Target, an HPr domain-containing protein from Spirochaetota: MKKVNKKVRIGHSHGIHIRIAQEIVKASQQFTSEITLLKPFQPDEPINAGAILDLMTAGIGFNEEVEIICIGEDADKAIKTIEYILISNFDKNG

Starting nanobody: QVQLQESGGGLVQAGGSLRLSCAASGNSDFFRVLGWYRQAPGKEREFVAAIKWSGKGVYADSVKGRFTISRDNAKNTVYLQMNSLKPEDTAVYYCASSSLSYWGQGTQVTVSS

Folding the sequences together gives this model.
């Protein structure tokens, strides 16, 4: 069971709102790995990246540091995909 | 295993109020975050509101200011207080678990002019 983790800063100008949360969930469904996000200073409040309501209620804002944790056979691919979504800014074009 | 059961739907005139309940039972790991979706005829289910175990709620823009989500953790029950109802709020309202893997059977809300 492979485990990888990486800290990133959120690039979306309005944080993780419903449209961004939907993209994260859609991407998560491509992988068999468990994908978790952690906010700084909240280690006992893991956020399930496959759970749309976890993401939407997490209060993740622009430029906030979060840790991505992927556990599974495809964890290396999963973490790259999730990182790309989190550091992007889809809000700039809309 | 999780079971979700909605109640409180009905027929109400525009401007009126209803309070929906969602009773949850089973594995409490799935009760950390619960939410409400709704589906009008011919449309896809759309997000309405969600609430964490800690009591902090989030809302769709279309209902913000009119709907209030709350929870009673001792009863494993989540509530949706719907005020200033509009005909556009007519839908079947569903309670859902955080990953959308468990749903209730739905409760009909009909708002007449």
């Amino acid at each position: 069971m492979k485990k990888v983790n990486k800290k990133v800063r959120i690039g979306h100008s309005h944080g993780i709102h419903i449209r961004i949360a939907q993209e994260i969930v859609k991407a998560s469904q491509q992988f068999t790995s468990e994908i978790t996000l952690l906010k700084p200073f909240q280690p006992d409040e893991p956020i399930n990246a496959g759970a749309i309501l976890d993401l939407m209620t997490a209060g993740i804002g622009f430029n906030e540091e979060v840790e991505i944790i992927c556990i599974g056979e495809d964890a290396d691919k999963a973490i790259k995909t999730i990182e790309y979504i989190l550091i992007s800014n889809f809000d700039k074009n809309g | 295993q999780v079971q979700l059961q909605e109640s409180g739907g009905g027929l109400v005139q525009a401007g009126g109020s209803l309070r929906l309940s969602c009773a949850a039972s089973g594995n409490s790991d799935f009760f950390r975050v619960l939410g409400w979706y709704r589906q009008a005829p011919g449309k896809e289910r759309e997000f309405v509101a969600a609430i964490k175990w800690s009591g902090k709620g989030v809302y769709a823009d279309s209902v913000k200011g009119r709907f209030t989500i709350s929870r009673d953790n001792a009863k494993n029950t989540v509530y949706l207080q719907m005020n200033s109802l509009k005909p556009e709020d007519t839908a079947v309202y569903y309670c859902a678990s955080s990953s959308l893997s468990y749903w209730g059977q739905g409760t009909q809300v009909t708002v007449s002019s």

The site centred on the target's helical stretch from I52 to A58, with a hydrophobic patch (I18, I52, L53, M56) beside acidic D54 and loop residue E45. Numbering is sequential along each chain and follows no antibody scheme. All structures and outcomes here were computed, and none was checked by experiment. Each candidate carried swaps in the binder and was compared with the template, the best design up to that point.

The first candidate combined G35M and S98M. G35 grazed target L53, while S98 in CDR3 made backbone hydrogen bonds with target I52 and L53 and also bonded to D54. Against the target, the variant was predicted to perform far worse than the starting template. It had no reliable pose, and although crowding near target L53 was plausible, neither swap could be singled out.

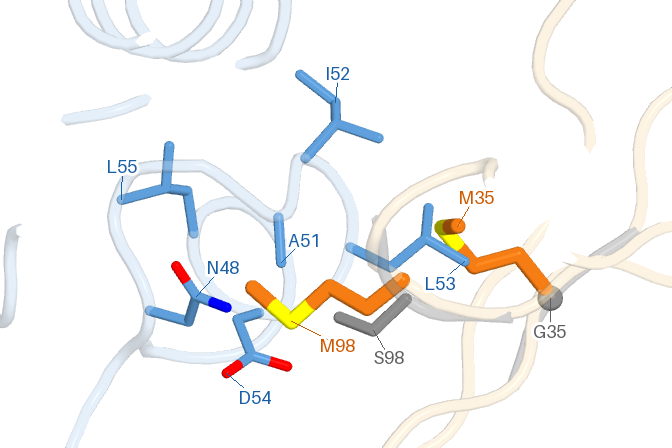
G35M and S98M overlaid on the template's pose near target I52, L53 and D54, with old side chains gray, new ones orange and target residues blue. These views use one predicted model apiece and draw its polar contacts as dashes; the text follows the consensus of the predictions, so the two can differ.

S98I changed only the serine bonded to target I52, L53 and D54. The swap sharply weakened predicted affinity. No dependable pose emerged, suggesting that a branched, nonpolar side chain fitted poorly where the two backbones met.

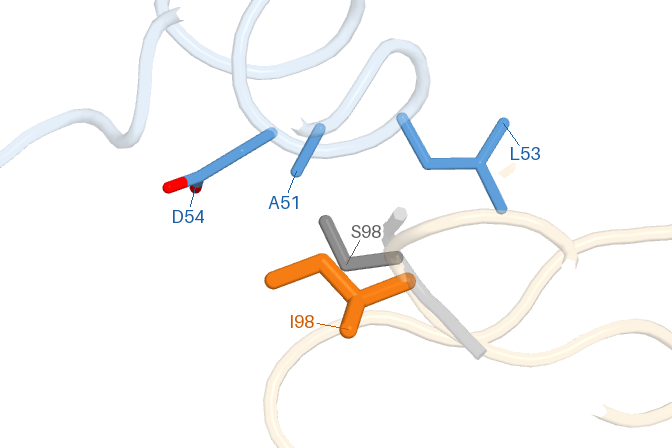
S98I beside target A51, L53 and D54.

A50M and V58Y altered CDR2, where A50 lay against target L53 and V58 against target M56 and T57. With both introduced, binding was expected to weaken greatly. The binder could not be placed with confidence, perhaps because one or both positions lacked room for more bulk.

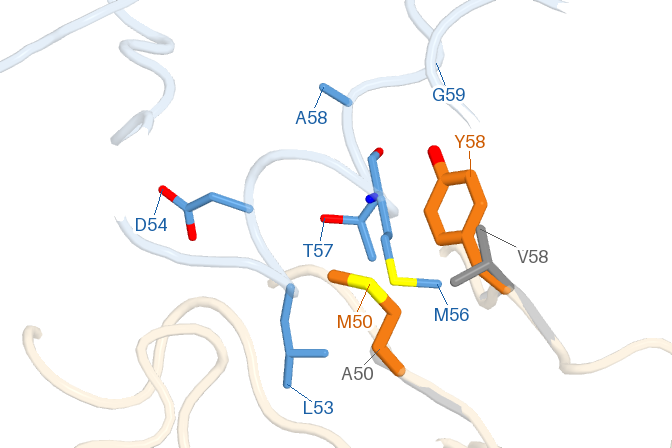
A50M and V58Y overlaid on the template's pose near target L53, M56 and T57.

K52R replaced a lysine that formed a salt bridge with target E45 and rested on T57. The variant performed better than the template in the prediction and took its place. R52 bridged target E45 and D54, hydrogen-bonded to T57 and the D54 backbone, and packed against T57 and A58. Binder R32 meanwhile switched its salt bridge from target D54 to E45. Arginine's broad guanidinium group probably joined partners that lysine could not reach at once.

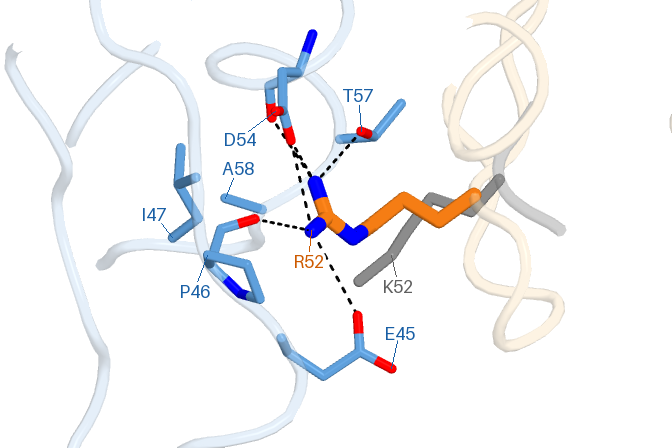
K52R among target E45, D54, T57 and A58.

G35S, S54D and S98Y came together. G35 skimmed target L53, S54 had no stable partner, and S98 held the backbone of target I52 and L53. The set greatly reduced predicted affinity. No trustworthy pose remained to separate the possible causes, such as bulk at binder position 98 or a new negative charge near an acidic surface.

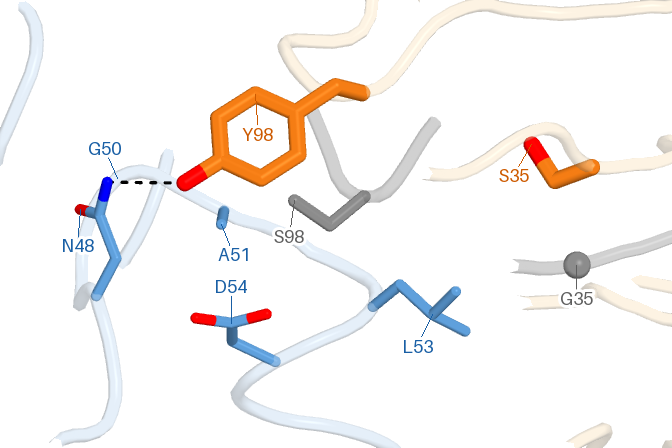
G35S and S98Y near target A51, L53 and D54.

K56R and S99D changed a lysine that brushed target T57 and G59 and a serine resting on target A51. With this pair, binding was predicted to improve, and both swaps entered the template. R56 lay more fully against target T57 and G59, while D99 kept the A51 contact. The closer packing may have helped, but neither swap was tried alone.

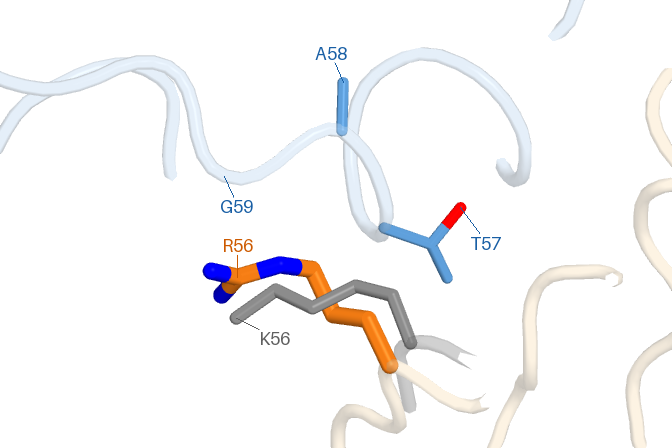
K56R beside target T57, A58 and G59.

V33M and L100V replaced a valine touching target L53 and D54 and a leucine touching target I52 and L53. The modelled variant fared far worse than the template. M33 kept the valine's partners, but V100 only grazed target I52, and binder framework residues Y37 and F47 lost their packing with target L53. Poorer cover of the hydrophobic patch was the likely cost, whichever swap caused it.

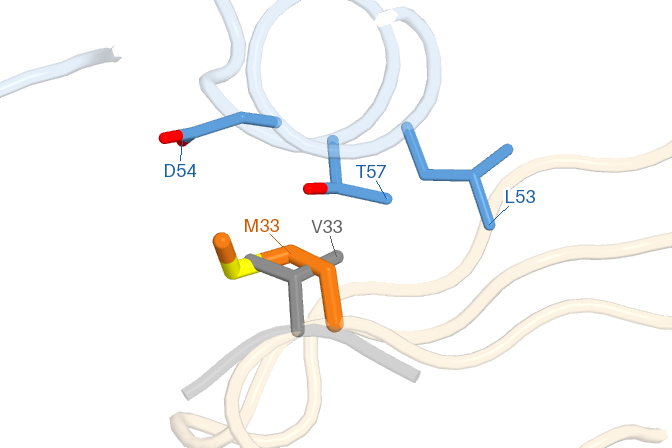
V33M beside target L53, D54 and T57.

V33S changed the same valine, next to target L53 and D54. It left predicted affinity about as it was and was not kept. S33 still touched target L53 and hydrogen-bonded to D54 and T57, while binder R52 gained a bond to the backbone of target P46. The new bonds may only have repaid the cost of stripping water from polar groups.

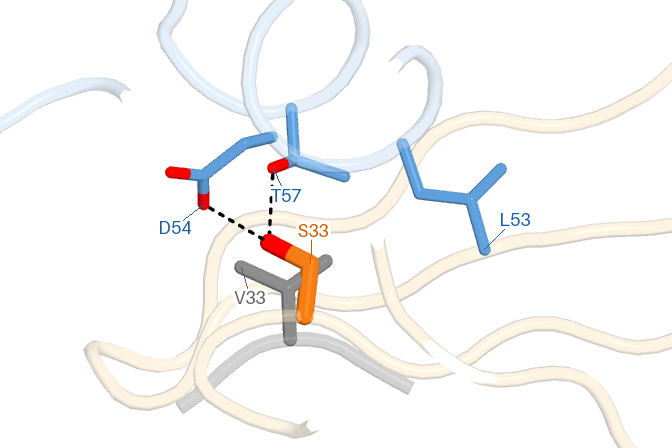
V33S beside target L53, D54 and T57.

R52Y, R56L and S98I replaced the arginine linking target E45, D54, T57 and A58, the arginine on target T57 and G59, and the serine bonded to target I52 and L53. With all three introduced, binding was expected to weaken greatly. No reliable pose was found. S98I had been damaging alone, so the cost of losing the arginines remained unclear.

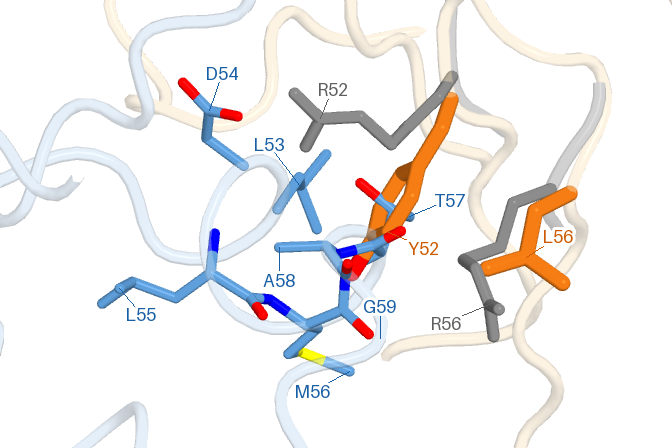
R52Y and R56L overlaid on the template's pose near target D54, T57 and G59.

F31R changed a CDR1 residue with no lasting target contact. The variant was predicted to perform on par with the template, which stayed unchanged. R31 found no partner either, consistent with a position outside the interface.

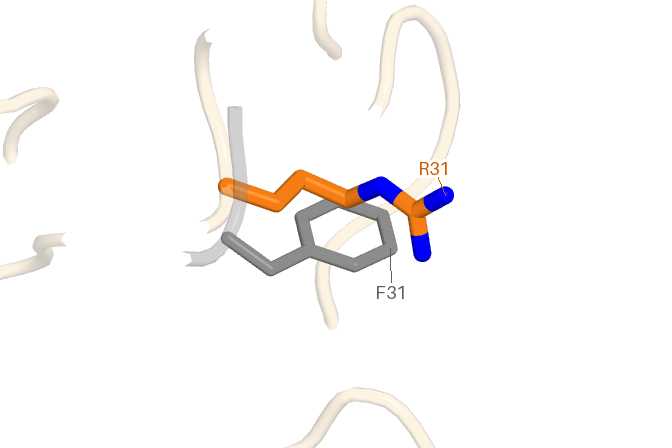
F31R, with no target residue close enough to draw.

W53H replaced a tryptophan that just reached target E45. The swap left computed affinity essentially unchanged and was not adopted. H53 made no steady contact, suggesting that the large ring had contributed little.

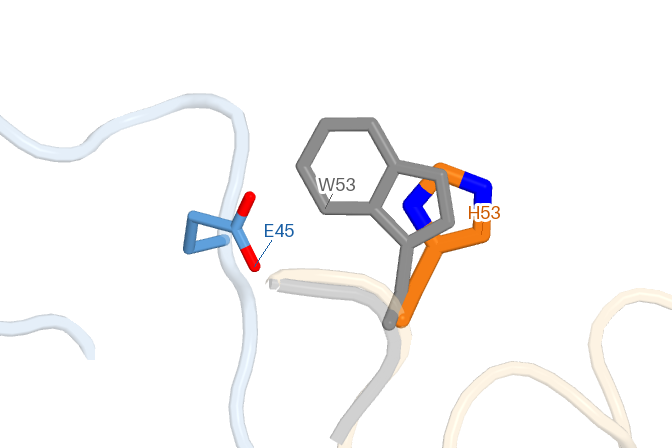
W53H near target E45.

V33Y and R52L changed the valine on target L53 and D54 and the arginine bridging target E45 and D54. With both in place, predicted binding fell steeply. The pose was uncertain. Leucine could not form salt bridges and tyrosine may have crowded the target helix, so either could have been responsible.

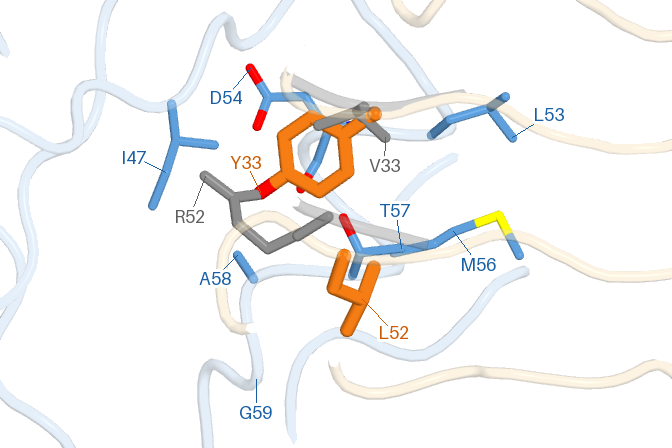
V33Y and R52L overlaid on the template's pose near target L53, D54 and T57.

A50E and W53M replaced the alanine against target L53 and the tryptophan at the edge of target E45. In the prediction, this variant did far worse than the template. It yielded no credible pose. Since binder position 53 had tolerated histidine, a larger, charged residue at 50 facing a leucine was the likelier cause.

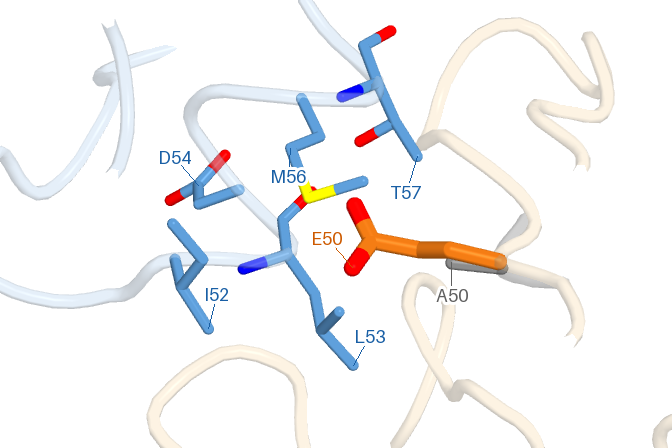
A50E overlaid on the template's pose near target L53, M56 and T57.

V33Y was next paired with S98W, at positions touching target L53 and D54 and the backbone of target I52 and L53, respectively. The pair severely weakened predicted affinity. The binder had no well-defined placement, possibly because aromatic rings obstructed its close approach to the helix.

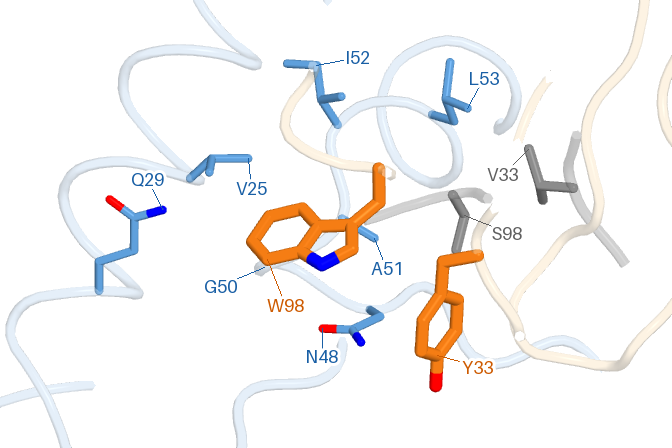
V33Y and S98W near target A51, I52 and L53.

R52N, A96Y and S98Y changed the arginine bridging target E45 and D54, an alanine grazing target L53, and the serine bonded to target I52 and L53. With these introduced, binding was expected to be much weaker. No pose could be trusted, leaving lost charge and added CDR3 bulk as possible explanations.

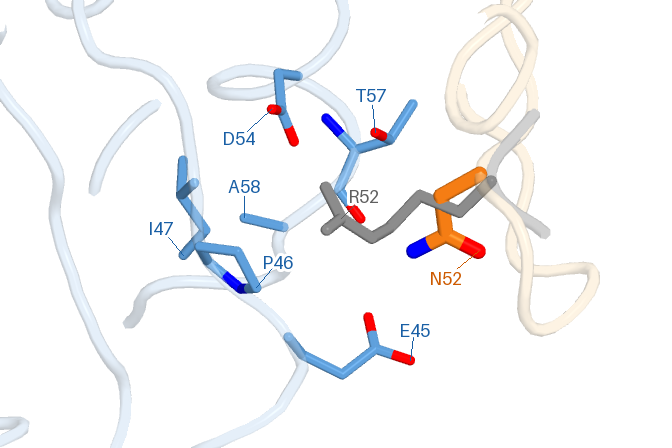
R52N overlaid on the template's pose near target E45, D54 and T57.

S98N again changed the serine paired with the backbone of target I52 and L53. The modelled variant performed about as well as the template and was not carried forward. N98 preserved those bonds and packed against target A51. The position apparently accepted a modest polar side chain more readily than isoleucine.

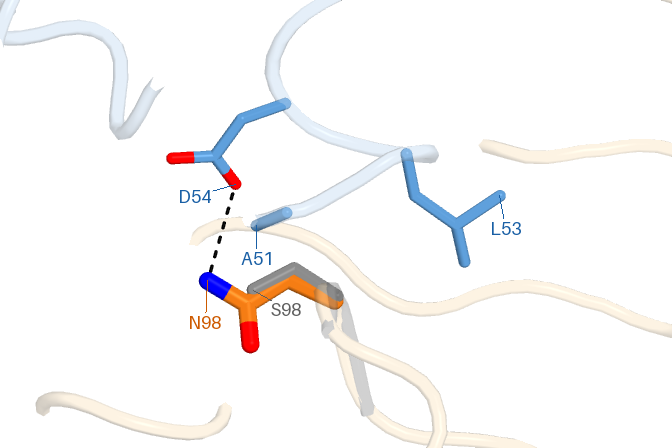
S98N beside target A51, L53 and D54.

F31R, W53H and S54T were combined. Of the old residues, only W53 reached the target, lightly at E45. The combination improved predicted affinity and became the template. H53 now hydrogen-bonded to target E45, while R31 and T54 had no stable contacts. F31R and W53H had each been neutral alone, so neighbouring swaps may have repositioned the histidine, but S54T was never isolated.

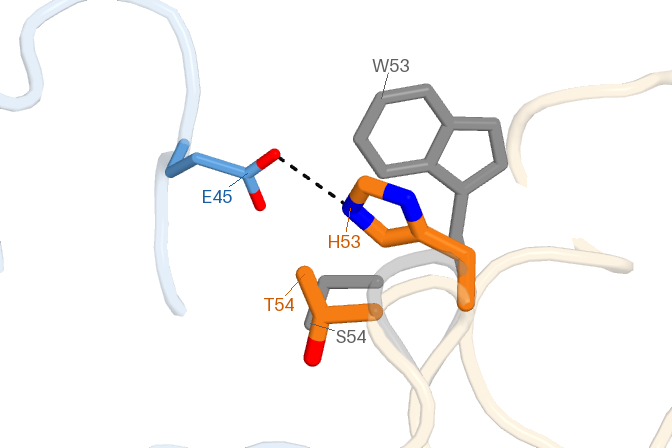
W53H and S54T near target E45.

G35S and R56H replaced the glycine skimming target L53 and the arginine that by now bonded to the backbone of target T57 and lay on G59. With both introduced, binding was predicted to weaken greatly. S35 packed against target L53, and H56 touched T57 without the hydrogen bond. Binder A50 lost contact with target L53, and binder R52 with target A58. The lost bond, a shift forced by the serine, or both could have been to blame.

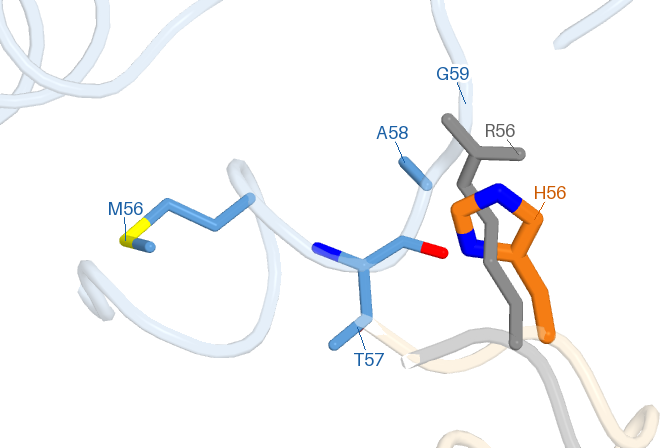
R56H beside target T57, A58 and G59.

L100D replaced the leucine lying against target I52 and L53. The variant was predicted to perform worse than the template. D100 made no lasting contact, probably because a short, charged side chain could not cover these nonpolar residues.

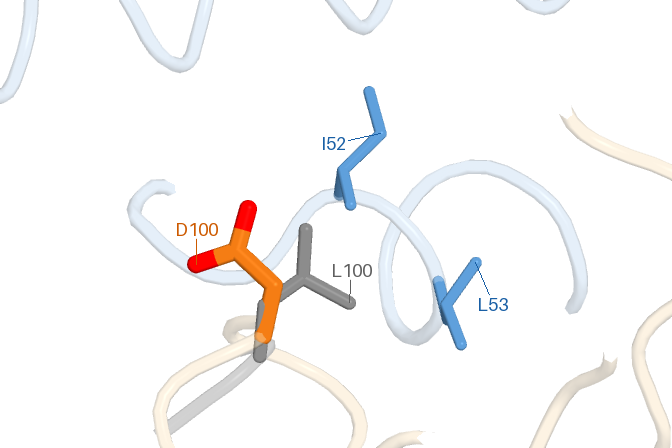
L100D near target I52 and L53.

The best design carried F31R, K52R, W53H, S54T, K56R and S99D. It had a confidently modelled interface and was predicted to perform far better than the start.

Final nanobody: QVQLQESGGGLVQAGGSLRLSCAASGNSDFRRVLGWYRQAPGKEREFVAAIRHTGRGVYADSVKGRFTISRDNAKNTVYLQMNSLKPEDTAVYYCASSDLSYWGQGTQVTVSS

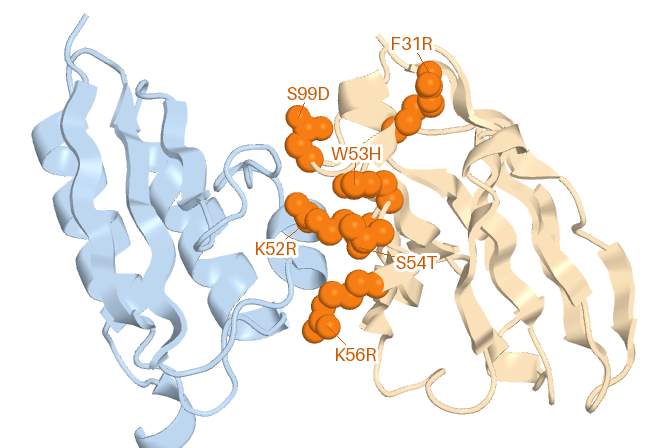
The final complex, with the target pale blue, the binder pale orange and side chains that differ from the start as orange spheres.

The predictions favored close nonpolar packing around target I52, L53 and M56, supplied by binder V33, Y37, F47, A50, V58 and L100, with serine also tolerated at 33. They favored a compact polar residue at binder 98, serine or asparagine, whose backbone paired with that of target I52 and L53. Facing target E45 and D54, arginine at binder 52 gave the only gain traced to a single swap, and binder R32 and H53 also engaged target E45. Binder R56, against target T57 and G59, and binder D99, against target A51, were supported only as a pair.

The predictions argued directly against isoleucine at binder 98 and aspartate at 100. On the weaker evidence of combined swaps, they also argued against enlarging binder G35, V33, A50, V58 or A96, placing bulky residues at 98, shortening L100, or giving up R52 or R56.